# Shaping a minibinder against a DUF5069 protein

A phenylalanine presents its aromatic ring from a helix of the target, a DUF5069 domain-containing protein from a Nitrospirales bacterium. Around it lies a site of mixed hydrophobic and charged residues, faced here by a 72-residue minibinder.

Target sequence: MAILGYASFSDPIGAPTSHAKRSYSMDIRDLRNAPPRSPNDLLGGYVILARTIDKCRADLVGMAGDYHWNCRLATMFFDFKGIAPDMFRARIAEGLTDDEIQAWTNTTGTLRTEDEILAWSYDCRWNAPATTELKAFIERNAREISPNYLYIRSLFELIDIEEGQFTLTAR

Starting binder: MKFKLLRKAKSILLREIREAVSKEGEEIEEELEEMLELPTSEEKRALIKSMKASPEIKELMRAYVELEEIMQ

In silico complex, binder last:
């Protein structure tokens, strides 16, 4: 049973963490003080999902700050998977782990192949949600928006710069 | 302050829009100010569709509405 939940490796004091007694509020990122995961972070091959989970968990316990979990980015994921936002929130409220949420999304709503997920994630990363004009605006004004970053290619990159998660990579 | 860069981007885009609109006349300037006061993106997009502004200005305004939605 891989369920032993015991991630003895994750317990810094050496005692096994009580498994998932489902006190998920203890592990929830406090978004009043730190950003959620990057929209680029993958979970089950999906961009956006990890970020949406962080926001939804924080919202359920009043720690979302200025972040809104059911936002335009989250809607892109919900539409891709055919999952109602309220259904997603209910599963988060049950205390499911990232892996459990990801497994549930793979079997719920619109069934997607790995190739479809990869293609969707790539498209989101580089082309959505921006209109052609918003993308062009960001590119021509990148220096004024963020003087330390001469070249911003996407909205996801601008969000990562804003939240201190941007890493410059070879093109 | 959260969303500092996104707020700056929004301000820069509004500046571009105001510059473009000023070249088209007072009627378009008034429509821009009306759009900015509408409470929802849905209402803003409906007004933009009906405006007499050039297609280029309308695309800037749509980009502005999109940027506001992202900051939610």
């Amino acid at each position: 049973m891989a369920i032993l939940g015991y991630a003895s490796f994750s317990d810094p004091i050496g005692a096994p963490t009580s498994h998932a007694k489902r006190s998920y509020s203890m592990d929830i990122r406090d978004l009043r003080n730190a950003p959620p995961r990057s929209p680029n972070d993958l979970l089950g091959g999906y961009v956006i999902l990890a970020r949406t989970i962080d926001k939804c968990r924080a919202d359920l316990v009043g720690m979302a700050g200025d972040y809104h979990w059911n936002c335009r980015l989250a809607t892109m994921f919900f539409d891709f998977k055919g999952i109602a936002p309220d259904m997603f929130r209910a599963r988060i409220a049950e205390g499911l782990t990232d892996d459990e949420i990801q497994a549930w999304t793979n079997t719920t709503g619109t069934l997607r192949t790995e190739d479809e997920i990869l293609a969707w994630s790539y498209d989101c990363r580089w082309n959505a949600p921006a209109t052609t004009e918003l993308k062009a605006f960001i590119e021509r004004n990148a220096r004024e928006i963020s003087p330390n970053y001469l070249y911003i290619r996407s909205l996801f990159e601008l969000i990562d710069i804003e939240e201190g998660q941007f890493t410059l990579t070879a093109r | 302050m959260k969303f500092k860069l996104l707020r700056k981007a929004k301000s820069i885009l509004l500046r571009e829009i105001r510059e473009a609109v000023s070249k088209e006349g007072e009627e378009i300037e008034e429509e821009l100010e009306e759009m900015l006061e509408l409470p929802t993106s849905e209402e803003k997009r409906a007004l933009i569709k009906s405006m007499k502004a050039s297609p280029e200005i309308k695309e800037l305004m749509r980009a502005y509405v999109e940027l506001e939605e992202i900051m939610q």

Nothing here is measured: the structures are computed, and each effect comes from comparing predicted interfaces.

The binder's first helix runs past that ring, target Phe137, while its fourth helix lies by target Arg72 and Leu134. Each round mutates the running best, initially the starting binder, and only an improvement is carried forward. Mutated residues always belong to the binder.

## The contact faces of the first and fourth helices

Binder Ile12 rests against target Phe137, Asn141, Glu144 and Ile145, and binder Arg15 forms a salt bridge with that glutamate. What happens with valine in place of Ile12 and glutamate in place of Arg15?

Result: Predicted binding is reduced. The shorter valine misses target Ile145, and the new glutamate puts negative charge beside target Glu144. Turning attraction into repulsion is a likely cost, though both mutations may contribute.

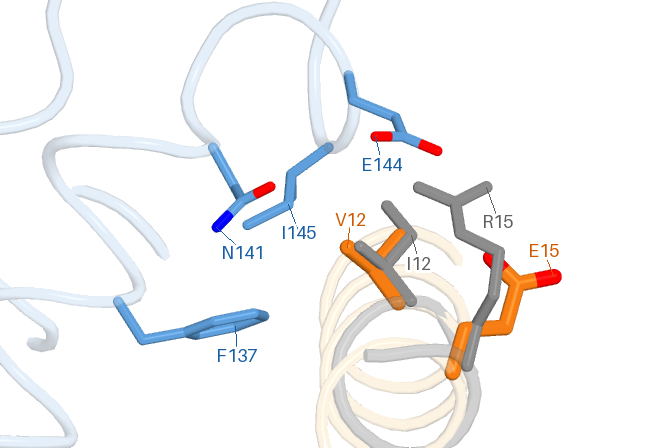
Valine in place of Ile12 and glutamate in place of Arg15, with old side chains gray, new ones orange, and target Phe137, Asn141, Glu144 and Ile145 blue. Throughout, dashed lines are the polar contacts of just the one model drawn; the text follows the consensus of the predictions, so the two can differ.

Binder Leu67 only grazes target Leu134. How does the design fare with tyrosine in place of Leu67 and lysine in place of Arg15, the partner of target Glu144?

Result: Predicted affinity decreases. Tyrosine reaches target Leu134 and Leu155, but lysine finds no lasting partner. Positive charge alone seems insufficient at position 15, perhaps because the bridge needs arginine's reach.

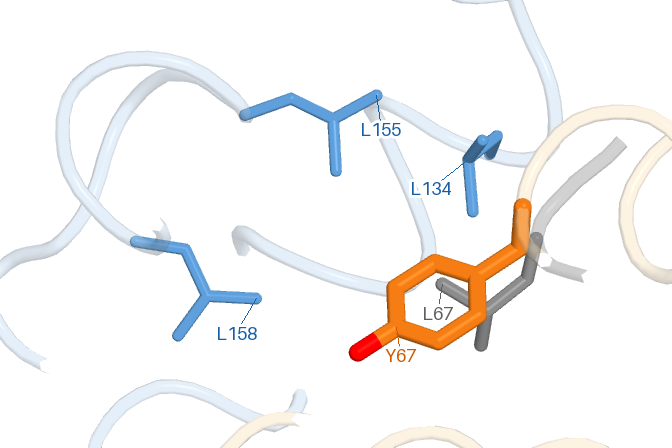
Tyrosine in place of Leu67, with target Leu134, Leu155 and Leu158.

Binder Leu13 and Glu16 both touch target Phe137, and the glutamate also makes a salt bridge to target Arg140 and a hydrogen bond to target Asn141. What follows from tyrosine in place of Leu13 and serine in place of Glu16?

Result: The pair is predicted to be severely damaging. No reliable bound arrangement emerges. Serine, short and uncharged, probably cannot maintain the glutamate's polar links, and tyrosine may add crowding.

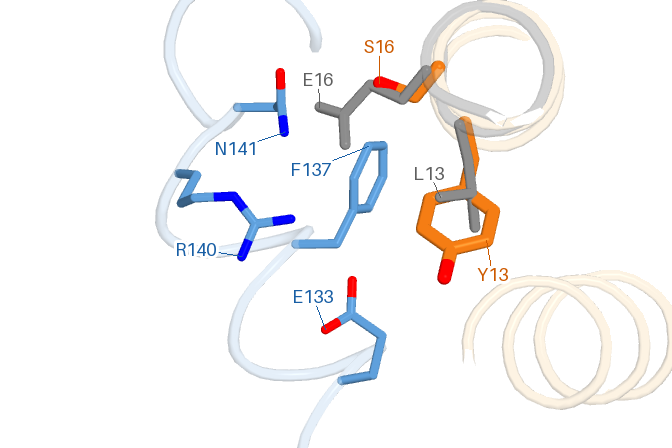
Serine in place of Glu16 and tyrosine in place of Leu13, with target Glu133, Phe137, Arg140 and Asn141.

What about phenylalanine in place of Leu13, which leans on target Phe137, together with tyrosine in place of Arg15, which pairs with target Glu144?

Result: This is predicted to diminish binding. Phenylalanine touches target Leu134 as well as Phe137, but tyrosine makes no stable contact. The lost salt bridge plausibly outweighs any added packing.

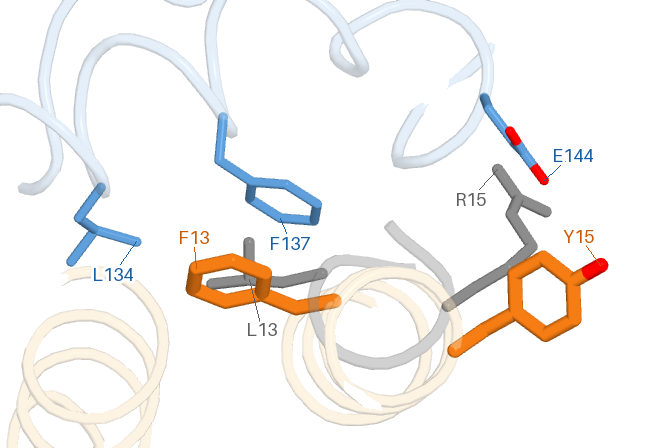
Phenylalanine in place of Leu13 and tyrosine in place of Arg15, with target Leu134, Phe137 and Glu144.

Binder Arg45, on the third helix, sits near the like charge of target Arg72, while binder Ile70 nestles against target Pro129 and Leu155. What comes of aspartate in place of Arg45 and lysine in place of Ile70?

Result: Predicted affinity decreases sharply, and the binder cannot be placed with confidence. Aspartate should ease the repulsion, so suspicion falls on lysine's charge in a hydrophobic patch, although neither mutation is tested alone.

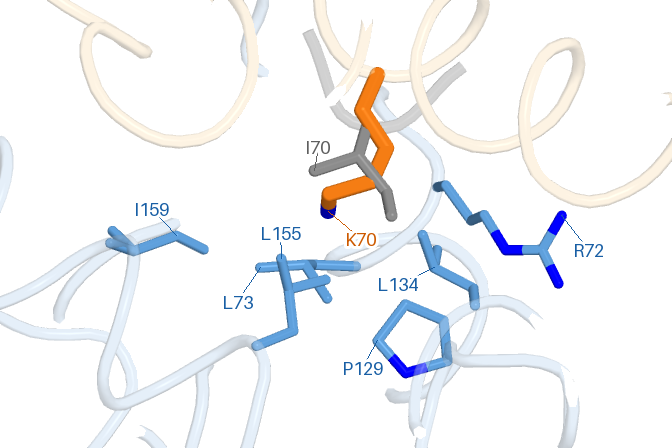
Lysine in place of Ile70, overlaid on the earlier design's pose, with target Arg72, Pro129, Leu155 and Ile159.

Binder Leu5 lies against target Ile145, Leu158, Ile161 and Glu162, and binder Ile12 spans the patch from target Phe137 to Ile145. What is the effect of isoleucine in place of Leu5 and valine in place of Ile12?

Result: Predicted binding is essentially unchanged. Both positions shed some packing, while the backbone of binder Phe3 gains a hydrogen bond to target Glu162, possibly compensating. That valine is tolerated here suggests the charge reversal is the larger problem in the first round.

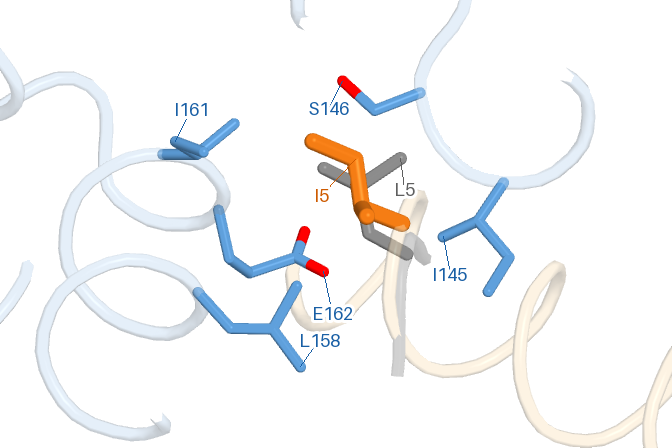
Isoleucine in place of Leu5, with target Ile145, Leu158, Ile161 and Glu162.

Binder Lys4 hydrogen-bonds through its backbone to target Glu162, and binder Leu13 meets target Phe137. How do asparagine in place of Lys4 and tryptophan in place of Leu13 perform?

Result: They are predicted to be damaging. The backbone bond survives and tryptophan spreads over target Glu133, Leu134 and Phe137, but binder Leu6 leaves target Leu158. The bulky ring may shift how the helix sits.

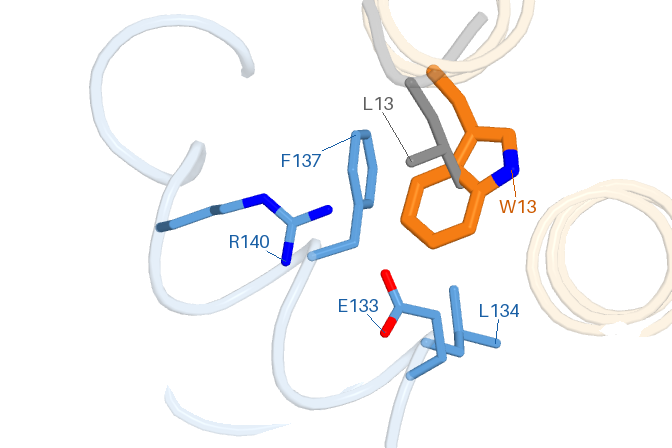
Tryptophan in place of Leu13, with target Glu133, Leu134, Phe137 and Arg140.

## The binder's interface glutamates

Binder Glu66 forms a salt bridge with target Arg72, hydrogen-bonds to target Ala130 and Thr131, and touches target Pro129 and Leu134. Binder Glu59 lies against target Glu133. What happens with glutamine in place of Glu59 and arginine in place of Glu66?

Result: Predicted binding is greatly reduced, leaving no trustworthy model of the complex. Arginine is the likelier cause, since it would face a positive charge and cannot accept hydrogen bonds as glutamate does.

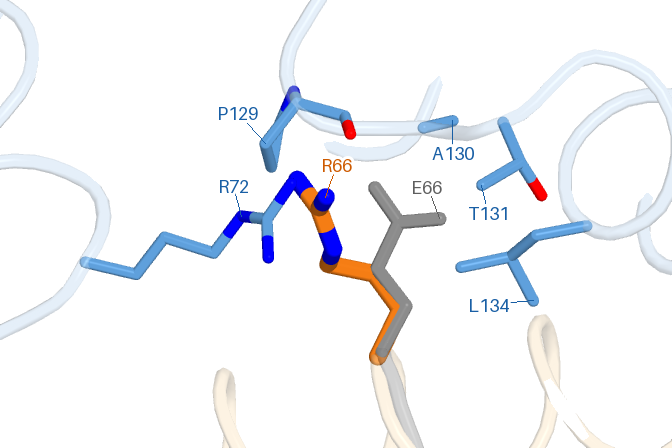
Arginine in place of Glu66, overlaid on the earlier design's pose, with target Arg72, Pro129, Ala130, Thr131 and Leu134.

Binder Leu13 and Glu16 share target Phe137, with the glutamate also holding target Arg140 and Asn141. What do valine in place of Leu13 and aspartate in place of Glu16 do?

Result: They are predicted to diminish binding greatly, and the binder's placement becomes uncertain. Aspartate keeps the charge but is one carbon shorter, so reach may matter; valine could also weaken the packing.

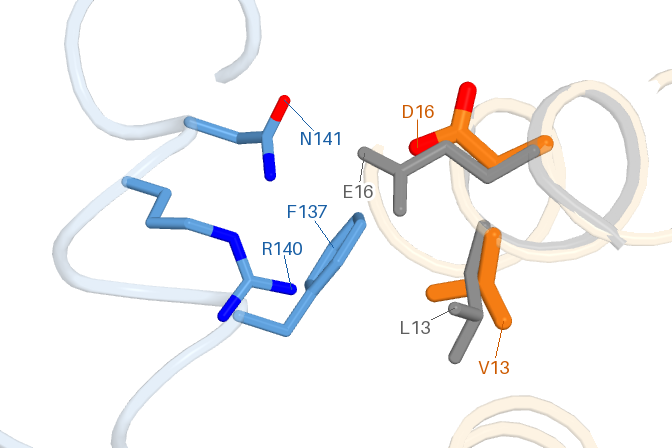
Aspartate in place of Glu16 and valine in place of Leu13, with target Phe137, Arg140 and Asn141.

## The binder's amino terminus

Binder Phe3, in the opening loop, touches target Asp66 and Tyr67, and binder Glu59 adjoins target Glu133. What is the effect of arginine in place of Phe3 and serine in place of Glu59?

Result: Predicted binding is improved, and both mutations join the running best. Arginine retains contact with target Tyr67, serine scarcely reaches target Glu133, and binder Leu67 settles onto target Leu134. Adding positive charge and removing negative charge may both suit these acidic surroundings.

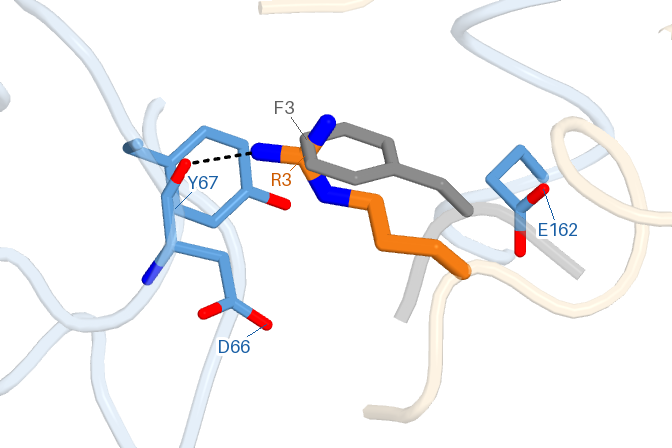
Arginine in place of Phe3, with target Asp66, Tyr67 and Glu162.

Binder Lys4 and Leu5 offer backbone hydrogen bonds to target Glu162, and the leucine now also touches target Ser146, Leu158 and Ile161. What follows from arginine in place of Lys4 and isoleucine in place of Leu5?

Result: The pair is predicted to be tolerated, and the running best stands. Isoleucine gives up target Ser146 and Leu158, but the hydrogen bonds persist, presumably because they depend little on the side chains.

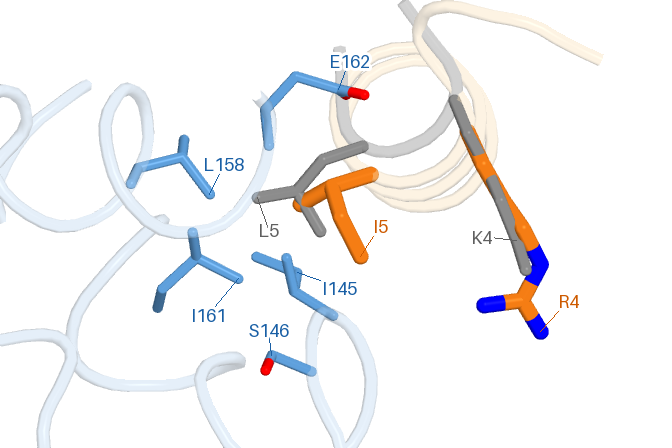
Isoleucine in place of Leu5 and arginine in place of Lys4, with target Ser146, Leu158, Ile161 and Glu162.

Binder Leu5 has those same neighbours, and binder Ile70 meets target Pro129 and Leu155. How does isoleucine in place of Leu5 fare alongside valine in place of Ile70?

Result: Predicted affinity stays about level. Isoleucine loses target Leu158, while valine trades target Pro129 for Ile159. One hydrophobic contact may be standing in for another.

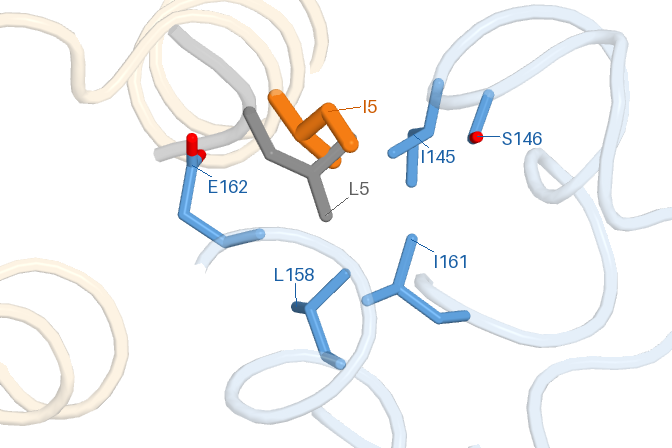
Isoleucine in place of Leu5, near target Ser146, Leu158, Ile161 and Glu162.

And what if isoleucine in place of Leu5, by target Leu158 and Ile161, comes with isoleucine in place of Leu13, against target Phe137?

Result: Predicted affinity increases, and both mutations are carried forward. Binder Ile5 holds target Leu158, Ile161 and Glu162, binder Ile13 stays on target Phe137, and binder Gln72 gains contact with target Cys71. Earlier pairs containing Ile5 are neutral, which hints at position 13, but the contacts offer no clear explanation.

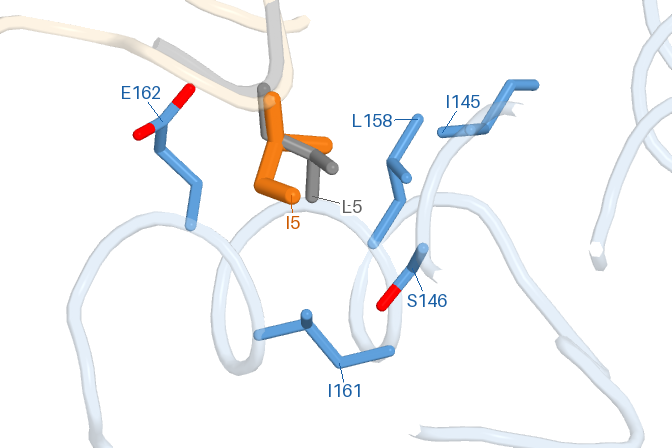
Isoleucine in place of Leu5, among target Ile145, Ser146, Leu158, Ile161 and Glu162.

## The helical contacts and their surroundings

Binder Ala9 touches target Ile145, and binder Arg15 still bridges to target Glu144. What comes of glycine in place of Ala9 and lysine in place of Arg15?

Result: Predicted binding is reduced. Glycine merely brushes target Phe137 and Ile145, lysine again fails to keep the bridge, and binder Ile12 and Glu16 lose some packing. Glycine's flexibility may also loosen the helix.

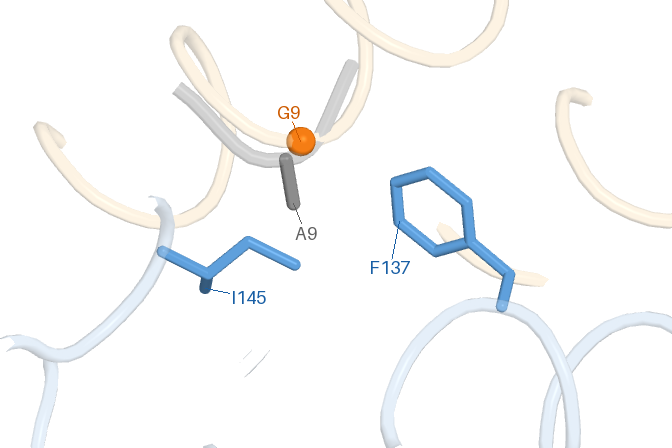
Glycine in place of Ala9, with target Phe137 and Ile145.

Binder Leu32, on the second helix, has no regular target partner, whereas binder Ile70 now touches target Pro129, Leu155 and Ile159. What happens with phenylalanine in place of Leu32 and valine in place of Ile70?

Result: The combination is predicted to be damaging. Valine loses target Pro129, and phenylalanine stays off the interface. Since the same valine is tolerated in an earlier pair, phenylalanine may be disturbing the binder's own packing.

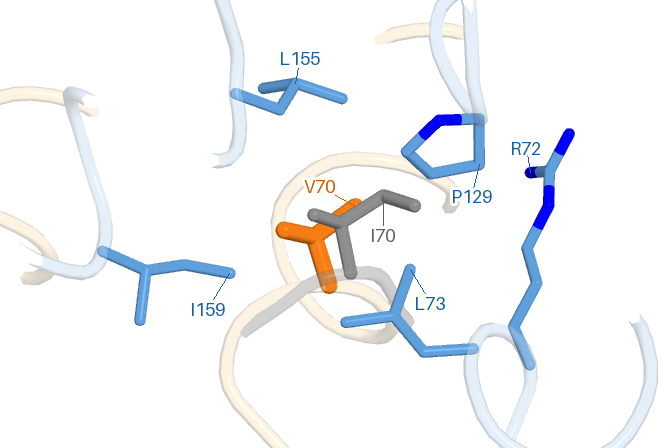
Valine in place of Ile70, with target Pro129, Leu155 and Ile159.

Binder Ser11 and Lys23 sit on the first helix without consistently touching the target. What do glutamate in place of Ser11 and glutamate in place of Lys23 do?

Result: Predicted binding is about unchanged. Neither glutamate engages the target, which probably explains why the added charge matters little.

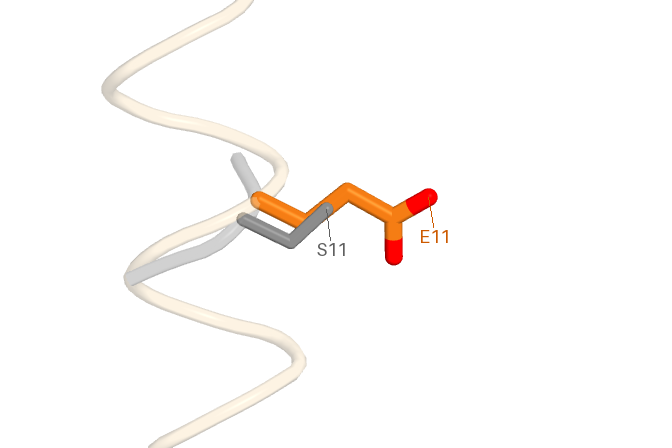
Glutamate in place of Ser11, with no target residue near enough to draw.

Binder Lys4 bonds to target Glu162 through its backbone, while binder Glu24, farther along the helix, lacks a stable target contact. How do arginine in place of Lys4 and asparagine in place of Glu24 perform?

Result: They are predicted to boost binding, and both enter the running best. Arginine keeps the backbone bond, asparagine remains unengaged, and the fourth helix loses some contacts, including that of binder Ile70 with target Ile159. The contacts do not explain the gain.

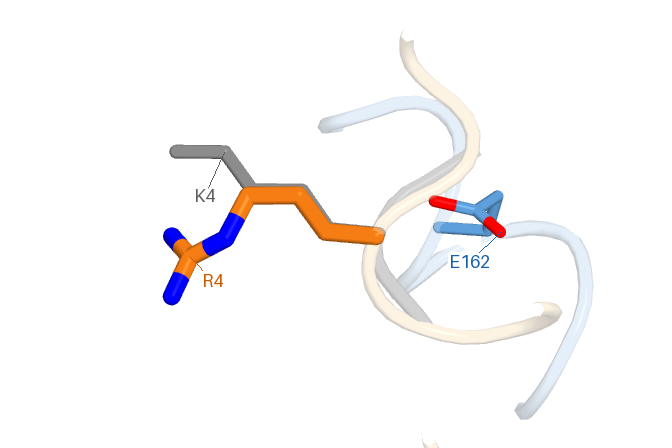
Arginine in place of Lys4, with target Glu162.

Binder Met71, on the fourth helix, lies across target Leu158, Ile159 and Glu162; binder Leu47, on the third, has no persistent target contact. What follows from lysine in place of Leu47 and leucine in place of Met71?

Result: Predicted affinity decreases steeply. Neither new side chain holds the target, and binder Ile5 loses target Leu158. Branched leucine may lack methionine's flexible reach, while lysine could unsettle the binder's fold.

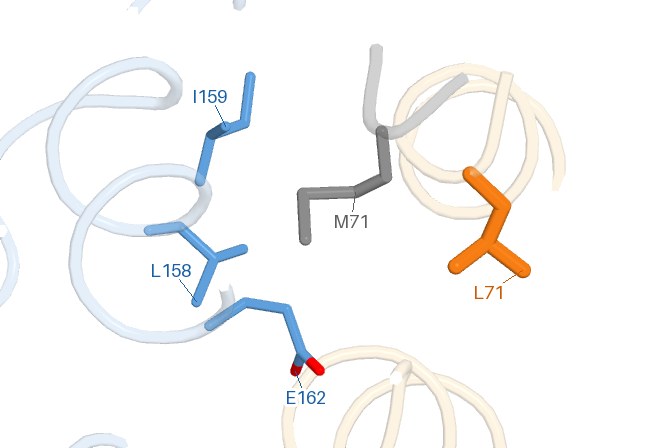
Leucine in place of Met71, with target Leu158, Ile159 and Glu162.

## The whole interface

The best design overall carries Arg3, Arg4, Ile5, Ile13, Asn24 and Ser59, and its predicted binding is greatly improved over the start, with a confidently modelled interface.

Final binder: MKRRILRKAKSIILREIREAVSKNGEEIEEELEEMLELPTSEEKRALIKSMKASPEIKSLMRAYVELEEIMQ

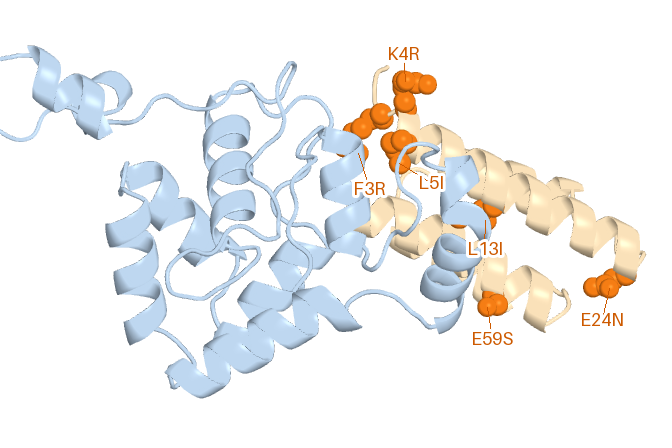
The final complex, with the target pale blue, the binder pale orange, and side chains that differ from the start as orange spheres.

The predictions favor a binder whose charged side chains reach their partners: Glu16 for target Arg140 and Asn141, binder Arg15 for target Glu144, and binder Glu66 for target Arg72 and Thr131. The backbone at the start of the first helix stays hydrogen-bonded to target Glu162. Arginine at position 3 with serine at 59 is favored as a pair, as is arginine at 4 with asparagine at 24.

Between these polar anchors, they favor nonpolar side chains of modest size: isoleucine at binder positions 12 and 13 around target Phe137, alanine at 9 against target Ile145, isoleucine or leucine at 5 by target Ile161, isoleucine at 70 on target Leu155, and methionine at 71 over target Leu158 and Ile159. Valine can be tolerated at 12 or 70, depending on the accompanying mutation.

Because mutations come in pairs, each preference is an inference. With that caution, the predictions argue against shortening Glu16, replacing Arg15 even with lysine, reversing the charge at 66, and placing an aromatic ring at 13, glycine at 9, lysine at 70 or leucine at 71.